The binder, an antibody Fv, covers a surface of a DsrE family protein where helices, strands and loops meet. Acidic side chains are scattered across this patch, among small polar residues and nonpolar ones such as leucine, valine and proline.

Target sequence: MSGTADSDVDSLGIVLETADPERAWNAFRLGITALEDGKDVSVFLLGEGVEAEEITDHDEFDVRARMEAFDEAGGQLLACGTCLEIRNSEGSDVCPVSTMSDLLDVVTTSDRVLTIG

Starting binder: VH: DVQLQESGPSLVKPSQTLSLTCSVTGDNVEYFAWSWIRKFPGNRLEYMGYVDEDGRAKYNPSLKSRISITRDTSKNQYYLDLNSVTTEDTATYYCANYNGSYWGQGTLVTVSA VL: DIVLTQSPATLSVTPGNSVSLSCRASQSVKKYLHWYQQKSHESPRLLIKYAKNLLSGIPSRFSGSGSGTDFTLSINSVETEDFGMYFCQQSYQMPYTFGGGTKLEIK

Computed backbone of the complex, before any changes:
């Protein structure tokens, strides 16, 4: 009946736990759409999700390009520091290294939180 | 009710190691990240570094060769060691949780011969 | 290092008037900008997280705005308990850094 979006949701947290190219790509597509709708959006890369920034040359799902667009649109992007270190990765300028305290803050201060695993 | 309290010497001689303890009650040190911050004379604040929930530390690069932040989860404490101090390390030292919502009262450490 | 420049260095105000404090970053910190108050002989007190999010227990006369490089802390109808130092702090990139502070004092 009511087709109008409910405007009581101002912030969205997305926990990305997969490096599957299509799923990671869609997470950032949703994030960009939400930012363009005027919402604050945080994406936290956790577990295998910290590998998503390495997806740079996929024909259909260029995750790195979407990550950079998300960053440029004002999105907040964070990565689990322990998860990166286990994988011998230092992260990147686009995705600052973060802690479980940062994740807890994202989860407890976002109006909605979803996971894409 | 989370509380943090710094303890350690108030006077340290140049070239020695400054060692401080933060005692935490109301939260378990093991499951959160914890910071050290200092305030110099003249109201300049410097973030020194943190230890995370896996015991891994990140440091201000300006201090990297002299600083160690560690924890002891059995005592619910975390620590600052700052080596080779000079008079320029004279400051009030604060422990705080990583997110900045809980701070200790601060302890003035003077480095003087 | 990301430099945070606070202005003015000192702001004199009569209680009841409103003020705005500026923090400018040398490069974008997105919304990873936080505001602290520190009164004499006290520890810093976190007022605002992520540019705009007022912490529980902080009076609603405090508000924050901005993103990227330009941030503002506003105090509507300053009260005598509000006098003291105000610092901005970024947590976007290590080393995390603080601004030089603005002293809010009675006119």
């Amino acid at each position: 009946m009511s087709g109008t979006a409910d405007s009581d949701v101002d912030s969205l947290g997305i926990v990305l736990e997969t490096a599957d190219p299509e799923r990671a790509w869609n997470a950032f597509r949703l994030g960009i759409t939400a930012l363009e709708d005027g919402k604050d959006v945080s994406v936290f890369l956790l577990g295998e999700g910290v590998e998503a920034e390495e997806i740079t040359d996929h024909d259909e799902f260029d995750v790195r390009a979407r990550m950079e667009a998300f960053d440029e649109a004002g999105g907040q992007l964070l990565a689990c520091g322990t998860c990166l270190e286990i994988r011998n990765s230092e992260g990147s300028d686009v995705c600052p290294v973060s802690t479980m305290s940062d994740l807890l803050d994202v989860v407890t201060t976002s109006d909605r939180v979803l996971t894409i695993g | 009710d989370v509380q943090l309290q710094e303890s350690g010497p108030s006077l340290v001689k140049p070239s020695q190691t400054l060692s401080l303890t933060c005692s935490v009650t109301g939260d378990n040190v093991e499951y959160f990240a914890w910071s050290w911050i200092r305030k110099f004379p003249g109201n300049r604040l410097e973030y020194m570094g943190y230890v995370d929930e896996d015991g891994r530390a990140k440091y201000n690069p300006s201090l990297k060769s002299r600083i160690s932040i560690t924890r002891d989860t059995s005592k619910n404490q975390y620590y600052l060691d700052l080596n080779s101090v000079t008079t320029e390390d004279t400051a009030t030292y604060y422990c705080a949780n990583y997110n900045g919502s809980y701070w200790g009262q601060g302890t003035l450490v003077t480095v003087s011969a | 290092d990301i430099v945070l420049t606070q202005s003015p260095a000192t702001l004199s105000v009569t209680p009841g008037n409103s003020v705005s404090l500026s923090c400018r970053a040398s490069q974008s910190v997105k919304k990873y900008l936080h505001w602290y108050q520190q009164k004499s002989h006290e520890s810093p007190r976190l007022l605002i997280k992520y540019a705009k999010n007022l912490l529980s227990g902080i009076p609603s006369r405090f508000s924050g705005s901005g993103s990227g490089t330009d941030f503002t802390l506003s105090i509507n109808s300053v009260e005598t308990e509000d006098f003291g130092m105000y610092f901005c702090q970024q947590s976007y990139q290590m080393p995390y850094t603080f601004g030089g502070g603005t002293k809010l004092e009675i006119k």

All structures and outcomes here are computed from models of the interface, not measured. Numbering runs sequentially along each chain and follows no antibody scheme. Each mutant is made from the template, meaning the best design so far.

## Mutant 1

Heavy-chain Ala33His/Arg56Tyr replaces an alanine that rests on target Thr99 and hydrogen-bonds through its backbone to Ser101, and an arginine paired with target Glu85. This variant is predicted to lose much of its affinity. It has no reliable pose, though histidine may crowd the space that alanine fits.

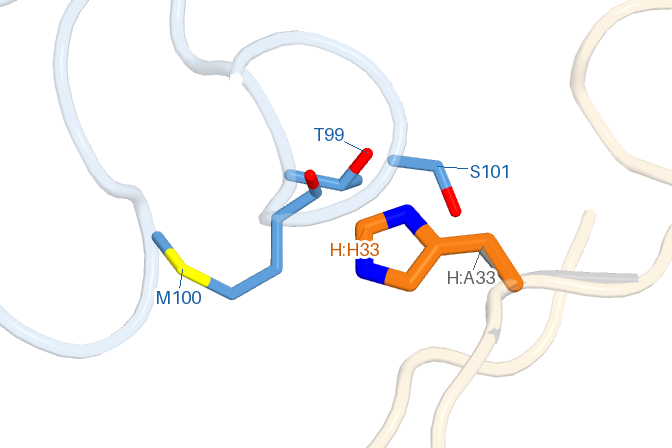
Heavy-chain Ala33His overlaid on the template's pose near Thr99 and Ser101, with the old side chain gray, the new one orange and target residues blue. Throughout, dashed lines are the polar contacts of just the one model drawn; a bond that most other predictions lack is treated as absent in the text.

## Mutant 2

Light-chain Lys30Gln/Tyr32Arg alters a lysine paired with target Asp71 and a tyrosine lying against target Gln76 and Leu78. Predicted affinity holds about steady, and the template stays. The glutamine only grazes the target, the new arginine keeps the Gln76 contact, and heavy-chain Arg56 gains a hydrogen bond to target Thr82. The Asp71 salt bridge appears replaceable.

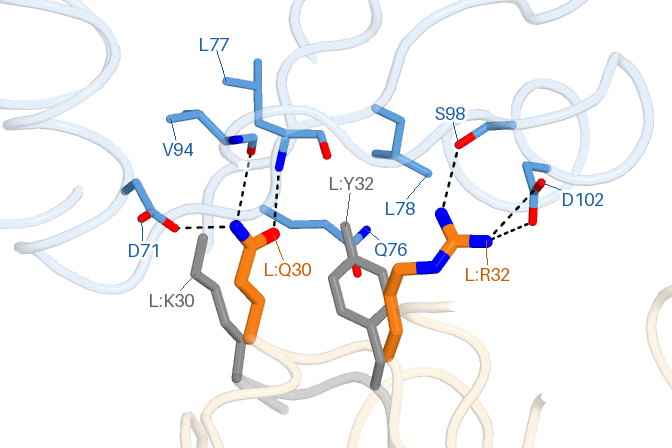
Light-chain Lys30Gln/Tyr32Arg near target Asp71, Gln76 and Leu78.

## Mutant 3

Heavy-chain Arg56Ile and light-chain Lys30Gln remove the salt-bridge partners of target Glu85 and Asp71. Modelled binding drops. No dependable pose emerges, but giving up both positive charges may be costly on an acidic surface unless other contacts compensate.

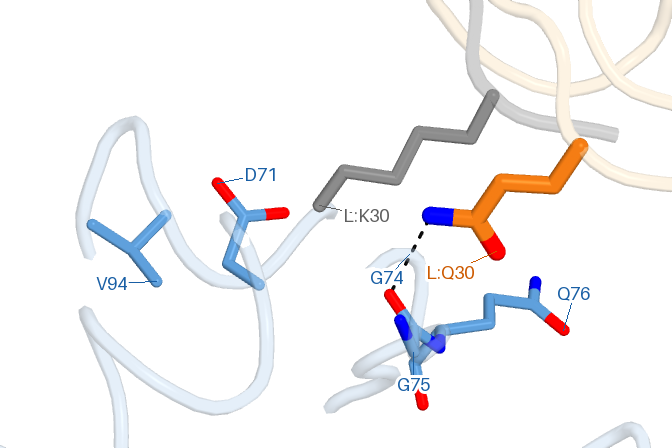
Light-chain Lys30Gln near target Asp71, Gly74 and Gln76.

## Mutant 4

Heavy-chain Asn99Val and light-chain Lys49His change an asparagine skimming target Ser101, Asp102 and Asp105, and a lysine paired with Asp105. The variant suffers a large loss of predicted affinity. Its placement is uncertain; these aspartates may favor polar or positive neighbors.

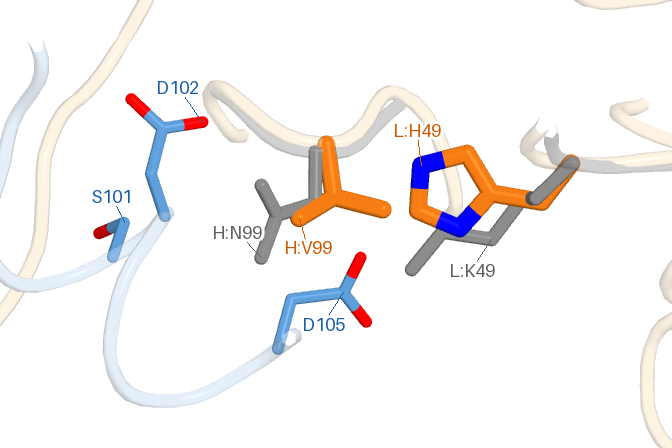
Heavy-chain Asn99Val and light-chain Lys49His overlaid on the template's pose near target Ser101, Asp102 and Asp105.

## Mutant 5

Heavy-chain Arg56Phe and light-chain Lys30Asn again replace the partners of target Glu85 and Asp71. Computed affinity is little changed, and the template stays. Phenylalanine lies against target Thr82 and Glu85, asparagine hydrogen-bonds to the target Gly74 backbone, and heavy-chain Lys58 takes over the Glu85 salt bridge. These gains may offset the losses, which include contacts with target Ser101 and Leu78.

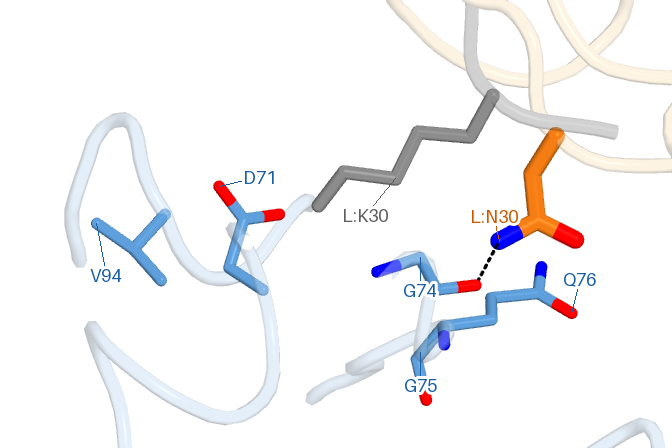
Light-chain Lys30Asn near target Asp71 and Gly74.

## Mutant 6

Heavy-chain Phe32Trp enlarges a ring that just reaches target Ser101 and Leu104, while light-chain Tyr32Arg replaces the ring on target Gln76 and Leu78. Predicted binding rises, and this becomes the template.

Tryptophan settles against Leu104. Arginine keeps the tyrosine's contacts and adds a salt bridge to target Asp102, although heavy-chain Ala33 loses its hydrogen bond to Ser101. The same arginine formed no such bridge in mutant 2, so the gain may reflect the larger nonpolar contact, the charge pair or both.

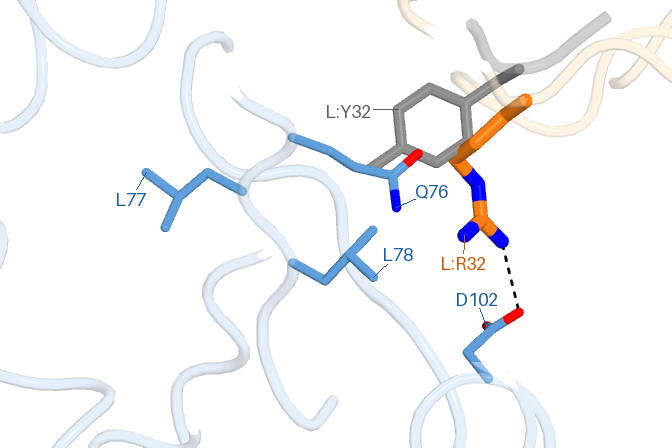
Light-chain Tyr32Arg near target Gln76, Leu78 and Asp102.

## Mutant 7

Heavy-chain Glu53Phe and light-chain Lys30Tyr replace a glutamate hydrogen-bonded to target Met100 and Ser101, and a lysine contacting target Asp71, Gly74 and Gln76. The variant is expected to lose a great deal of affinity. It cannot be placed with confidence, but phenylalanine's inability to make the glutamate's hydrogen bonds is a plausible cause.

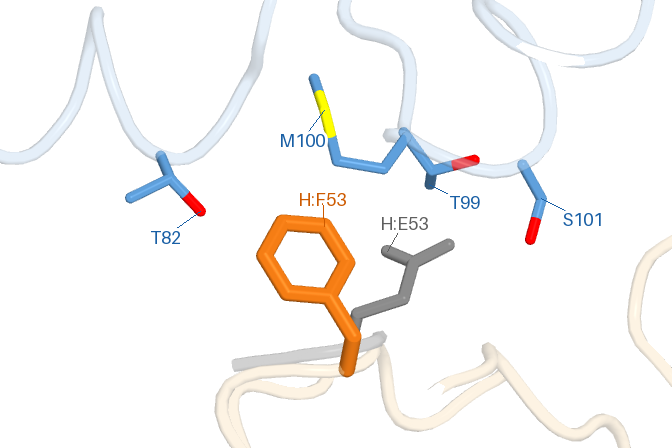
Heavy-chain Glu53Phe overlaid on the template's pose near target Met100 and Ser101.

## Mutant 8

Heavy-chain Asp52Ser and light-chain Lys52Asn change an aspartate brushing target Thr82 and Thr99, and a lysine paired with target Asp40. Modelled affinity falls. Serine only grazes Thr99, asparagine finds no lasting partner, and heavy-chain Glu53 loses its hydrogen bonds to target Ser101. Either that loss or the missing salt bridge could be responsible.

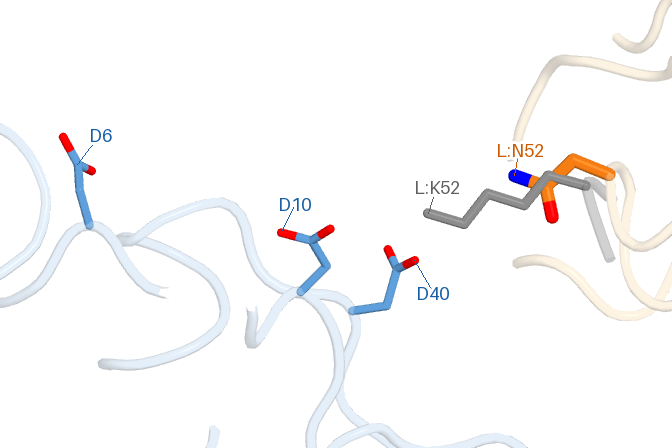
Light-chain Lys52Asn near target Asp6, Asp10 and Asp40.

## Mutant 9

Heavy-chain Asp52Arg/Tyr98Val alters the same aspartate and a tyrosine that covers target Thr99, Ser101 and Asp102, hydrogen-bonding to the last. Computed binding drops sharply. Without a trustworthy pose the cause is open: valine may leave a gap, or arginine may be too long.

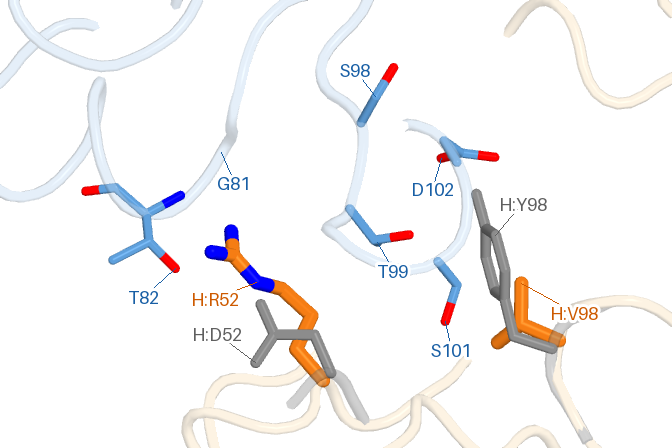
Heavy-chain Asp52Arg/Tyr98Val overlaid on the template's pose near target Thr82, Thr99 and Asp102.

## Mutant 10

Heavy-chain Asp52Asn/Arg56Leu neutralizes both the aspartate near target Thr82 and the arginine paired with target Glu85. The variant makes a large gain in predicted affinity and becomes the template.

Asparagine hydrogen-bonds to Thr82, and leucine rests against Glu85 with no salt bridge. An amide can donate hydrogen bonds and is easier to bury than a carboxylate, which may suit this acidic surface. Neither change is tested alone.

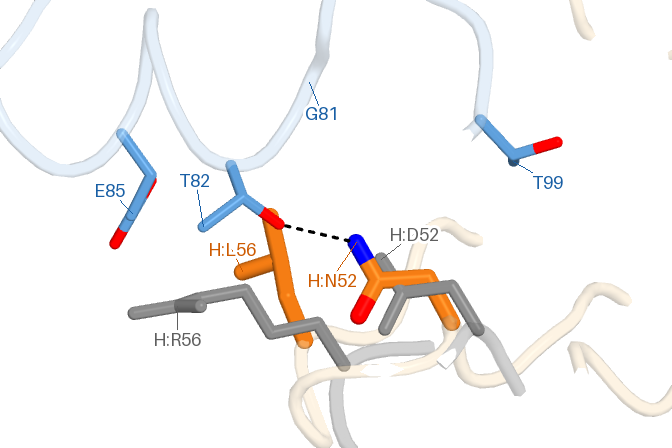
Heavy-chain Asp52Asn/Arg56Leu near target Thr82 and Glu85.

## Mutant 11

Heavy-chain Leu56Arg restores arginine beside target Glu85, and light-chain Lys30His replaces a lysine that bonds to target Asp71 and lies over Gly74 and Gly75. Predicted affinity falls steeply. The Glu85 salt bridge returns, while histidine trades the Asp71 bridge for hydrogen bonds to the glycine backbones. These contacts do not explain so large a loss.

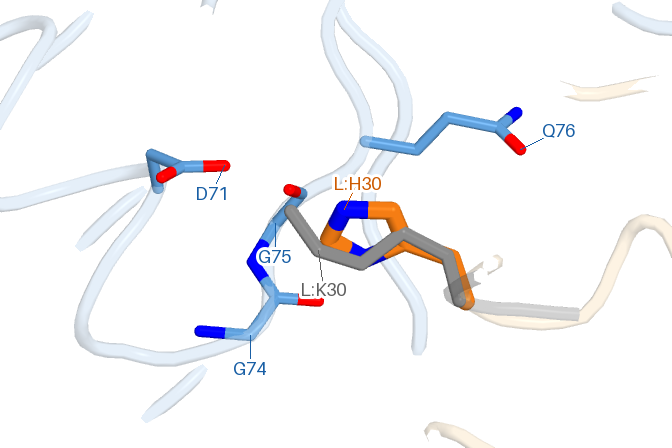
Light-chain Lys30His near target Asp71, Gly74 and Gly75.

## Mutant 12

Heavy-chain Glu53Gln and light-chain Gln93His change the glutamate bonded to target Met100 and Ser101, and a glutamine in faint contact with target Asp93. Modelled binding drops far below the template's. The pose is unresolved, but since glutamine nearly preserves glutamate's shape, the negative charge may matter.

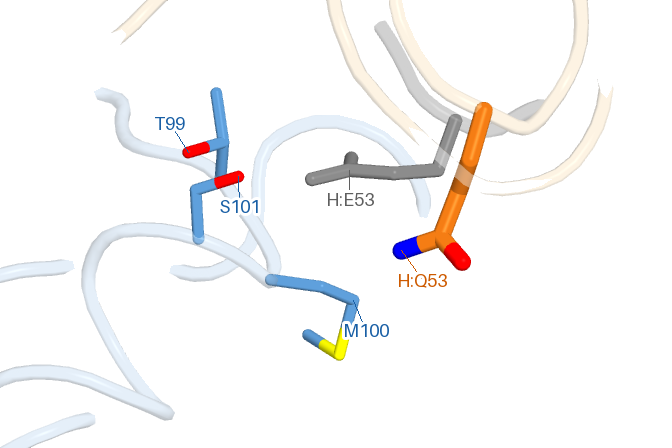
Heavy-chain Glu53Gln overlaid on the template's pose near target Met100 and Ser101.

## Mutant 13

Heavy-chain Asp54Ile and light-chain Arg32Gln replace an aspartate hydrogen-bonded to target Thr82 and the arginine spanning target Gln76, Leu78 and Asp102. The variant loses much of its computed affinity. No convincing pose results, perhaps because isoleucine cannot supply the hydrogen bond, nor glutamine the salt bridge.

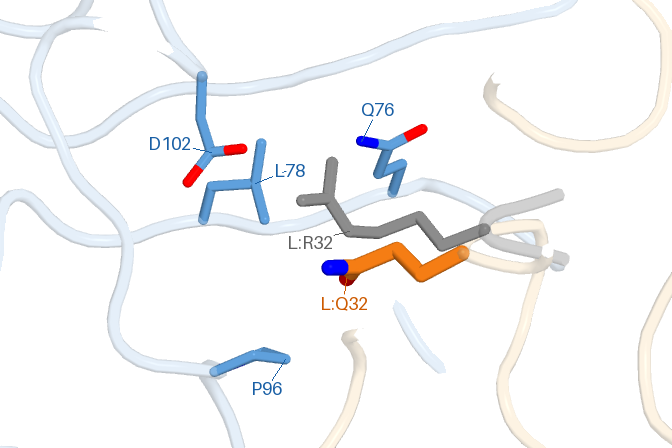
Light-chain Arg32Gln near target Gln76, Leu78 and Asp102.

## Mutant 14

Heavy-chain Lys58Tyr/Asn99Arg changes a lysine that scarcely reaches target Val97 and an asparagine skimming target Ser101 and Asp105. Predicted affinity rises, making this the template.

Tyrosine lies against target Gly81 and Val97 and hydrogen-bonds to the Gly81 backbone. Arginine runs along Ser101 and pairs with Asp105, and heavy-chain Leu56 now also meets target Thr82. Both changes turn marginal contacts into close ones, so both may contribute.

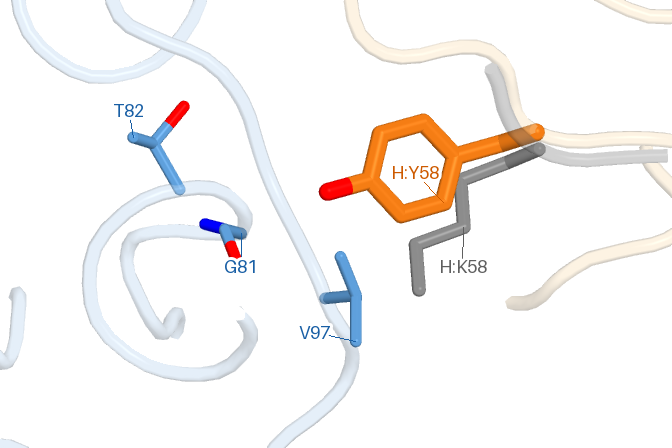
Heavy-chain Lys58Tyr near target Gly81, Thr82 and Val97.

## Mutant 15

Heavy-chain Tyr50His/Arg99Asn shrinks a ring resting on target Thr99 and removes the arginine paired with target Asp105. Binding is predicted to drop. Both new residues make only glancing contact, which probably outweighs a hydrogen bond gained between light-chain Lys30 and the target Asp71 backbone.

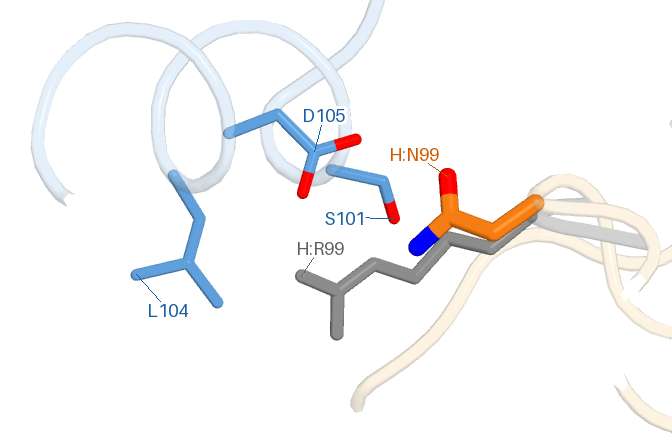
Heavy-chain Arg99Asn near target Ser101 and Asp105.

## Mutant 16

Light-chain Lys31Arg/Tyr92Phe alters a lysine paired with target Asp40 and a tyrosine on target Pro96. The variant roughly keeps its modelled affinity, and the template stays. Arginine preserves the salt bridge, while phenylalanine holds Pro96 and also reaches target Gln76. Retaining the charge and the ring seems to be enough.

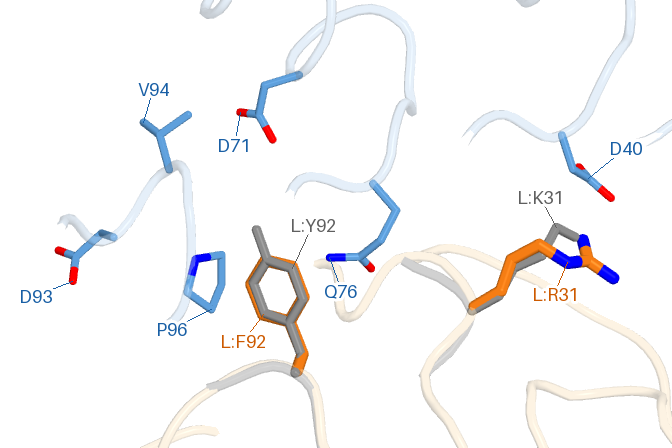
Light-chain Lys31Arg/Tyr92Phe near target Asp40, Gln76 and Pro96.

## Mutant 17

Heavy-chain Glu53Thr/Arg99Ile replaces the glutamate at target Met100 and Ser101 and the arginine at target Asp105. Computed affinity falls heavily. There is no reliable pose, but these shorter, neutral side chains are unlikely to reproduce the polar contacts they displace.

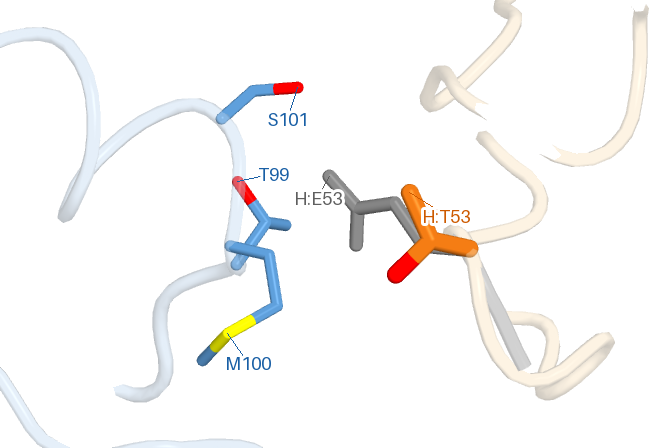
Heavy-chain Glu53Thr overlaid on the template's pose near target Met100 and Ser101.

## Mutant 18

Heavy-chain Tyr98Ser and light-chain Tyr96Asp remove a ring covering target Thr99, Ser101 and Asp102, and another brushing target Val97. Predicted binding drops. Neither replacement keeps a stable contact, and the packing that heavy-chain Ala33 gains against Thr99 apparently cannot make up for the rings.

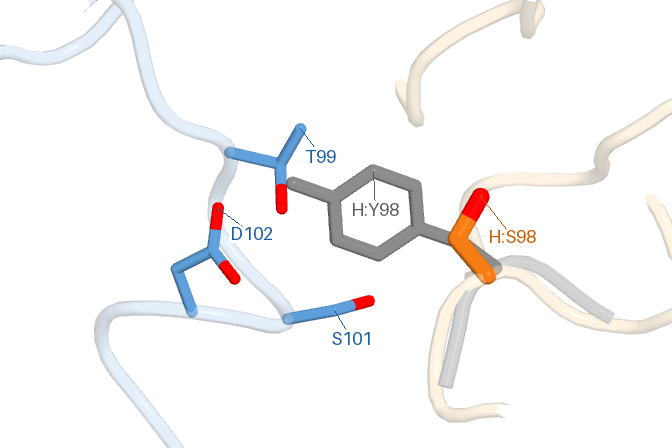
Heavy-chain Tyr98Ser near target Thr99, Ser101 and Asp102.

## What the predictions favor

The best design is mutant 14, predicted to bind far better than the starting binder, with a confidently modelled interface. It carries heavy-chain Phe32Trp/Asp52Asn/Arg56Leu/Lys58Tyr/Asn99Arg and light-chain Tyr32Arg.

Final binder: VH: DVQLQESGPSLVKPSQTLSLTCSVTGDNVEYWAWSWIRKFPGNRLEYMGYVNEDGLAYYNPSLKSRISITRDTSKNQYYLDLNSVTTEDTATYYCANYRGSYWGQGTLVTVSA VL: DIVLTQSPATLSVTPGNSVSLSCRASQSVKKRLHWYQQKSHESPRLLIKYAKNLLSGIPSRFSGSGSGTDFTLSINSVETEDFGMYFCQQSYQMPYTFGGGTKLEIK

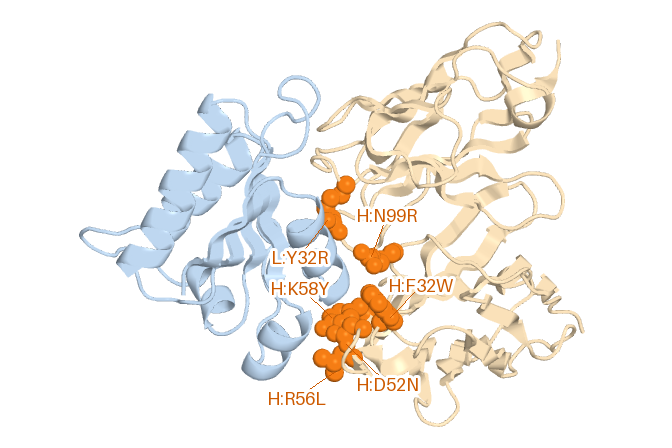
The final complex, with the target pale blue, the binder pale orange and side chains that differ from the start as orange spheres.

The changes come in pairs, so preferences at single positions are inferences. Along target Thr99 to Asp105, the predictions favor large aromatics at heavy-chain Trp32, Tyr50 and Tyr98, with the carboxylate of heavy-chain Glu53 meeting the target backbone at Met100 and Ser101. Around target Gly81, Thr82 and Glu85, they favor hydrogen bonds from heavy-chain Asn52, Asp54 and Tyr58 and nonpolar packing from heavy-chain Leu56. A salt bridge to Glu85 appears unnecessary.

The target's aspartates are best met by positive side chains: heavy-chain Arg99 and light-chain Lys49 at Asp105, light-chain Arg32 at Asp102, and lysine or arginine at light-chain position 31 for Asp40. Light-chain Tyr50 also hydrogen-bonds to Asp105, and tyrosine or phenylalanine at light-chain position 92 covers target Pro96. Light-chain Lys30, beside target Asp71, can sometimes give way to an amide.

The predictions argue against replacing heavy-chain Glu53, shrinking heavy-chain Tyr98, putting branched nonpolar residues at heavy-chain position 99, or placing rings at light-chain position 30.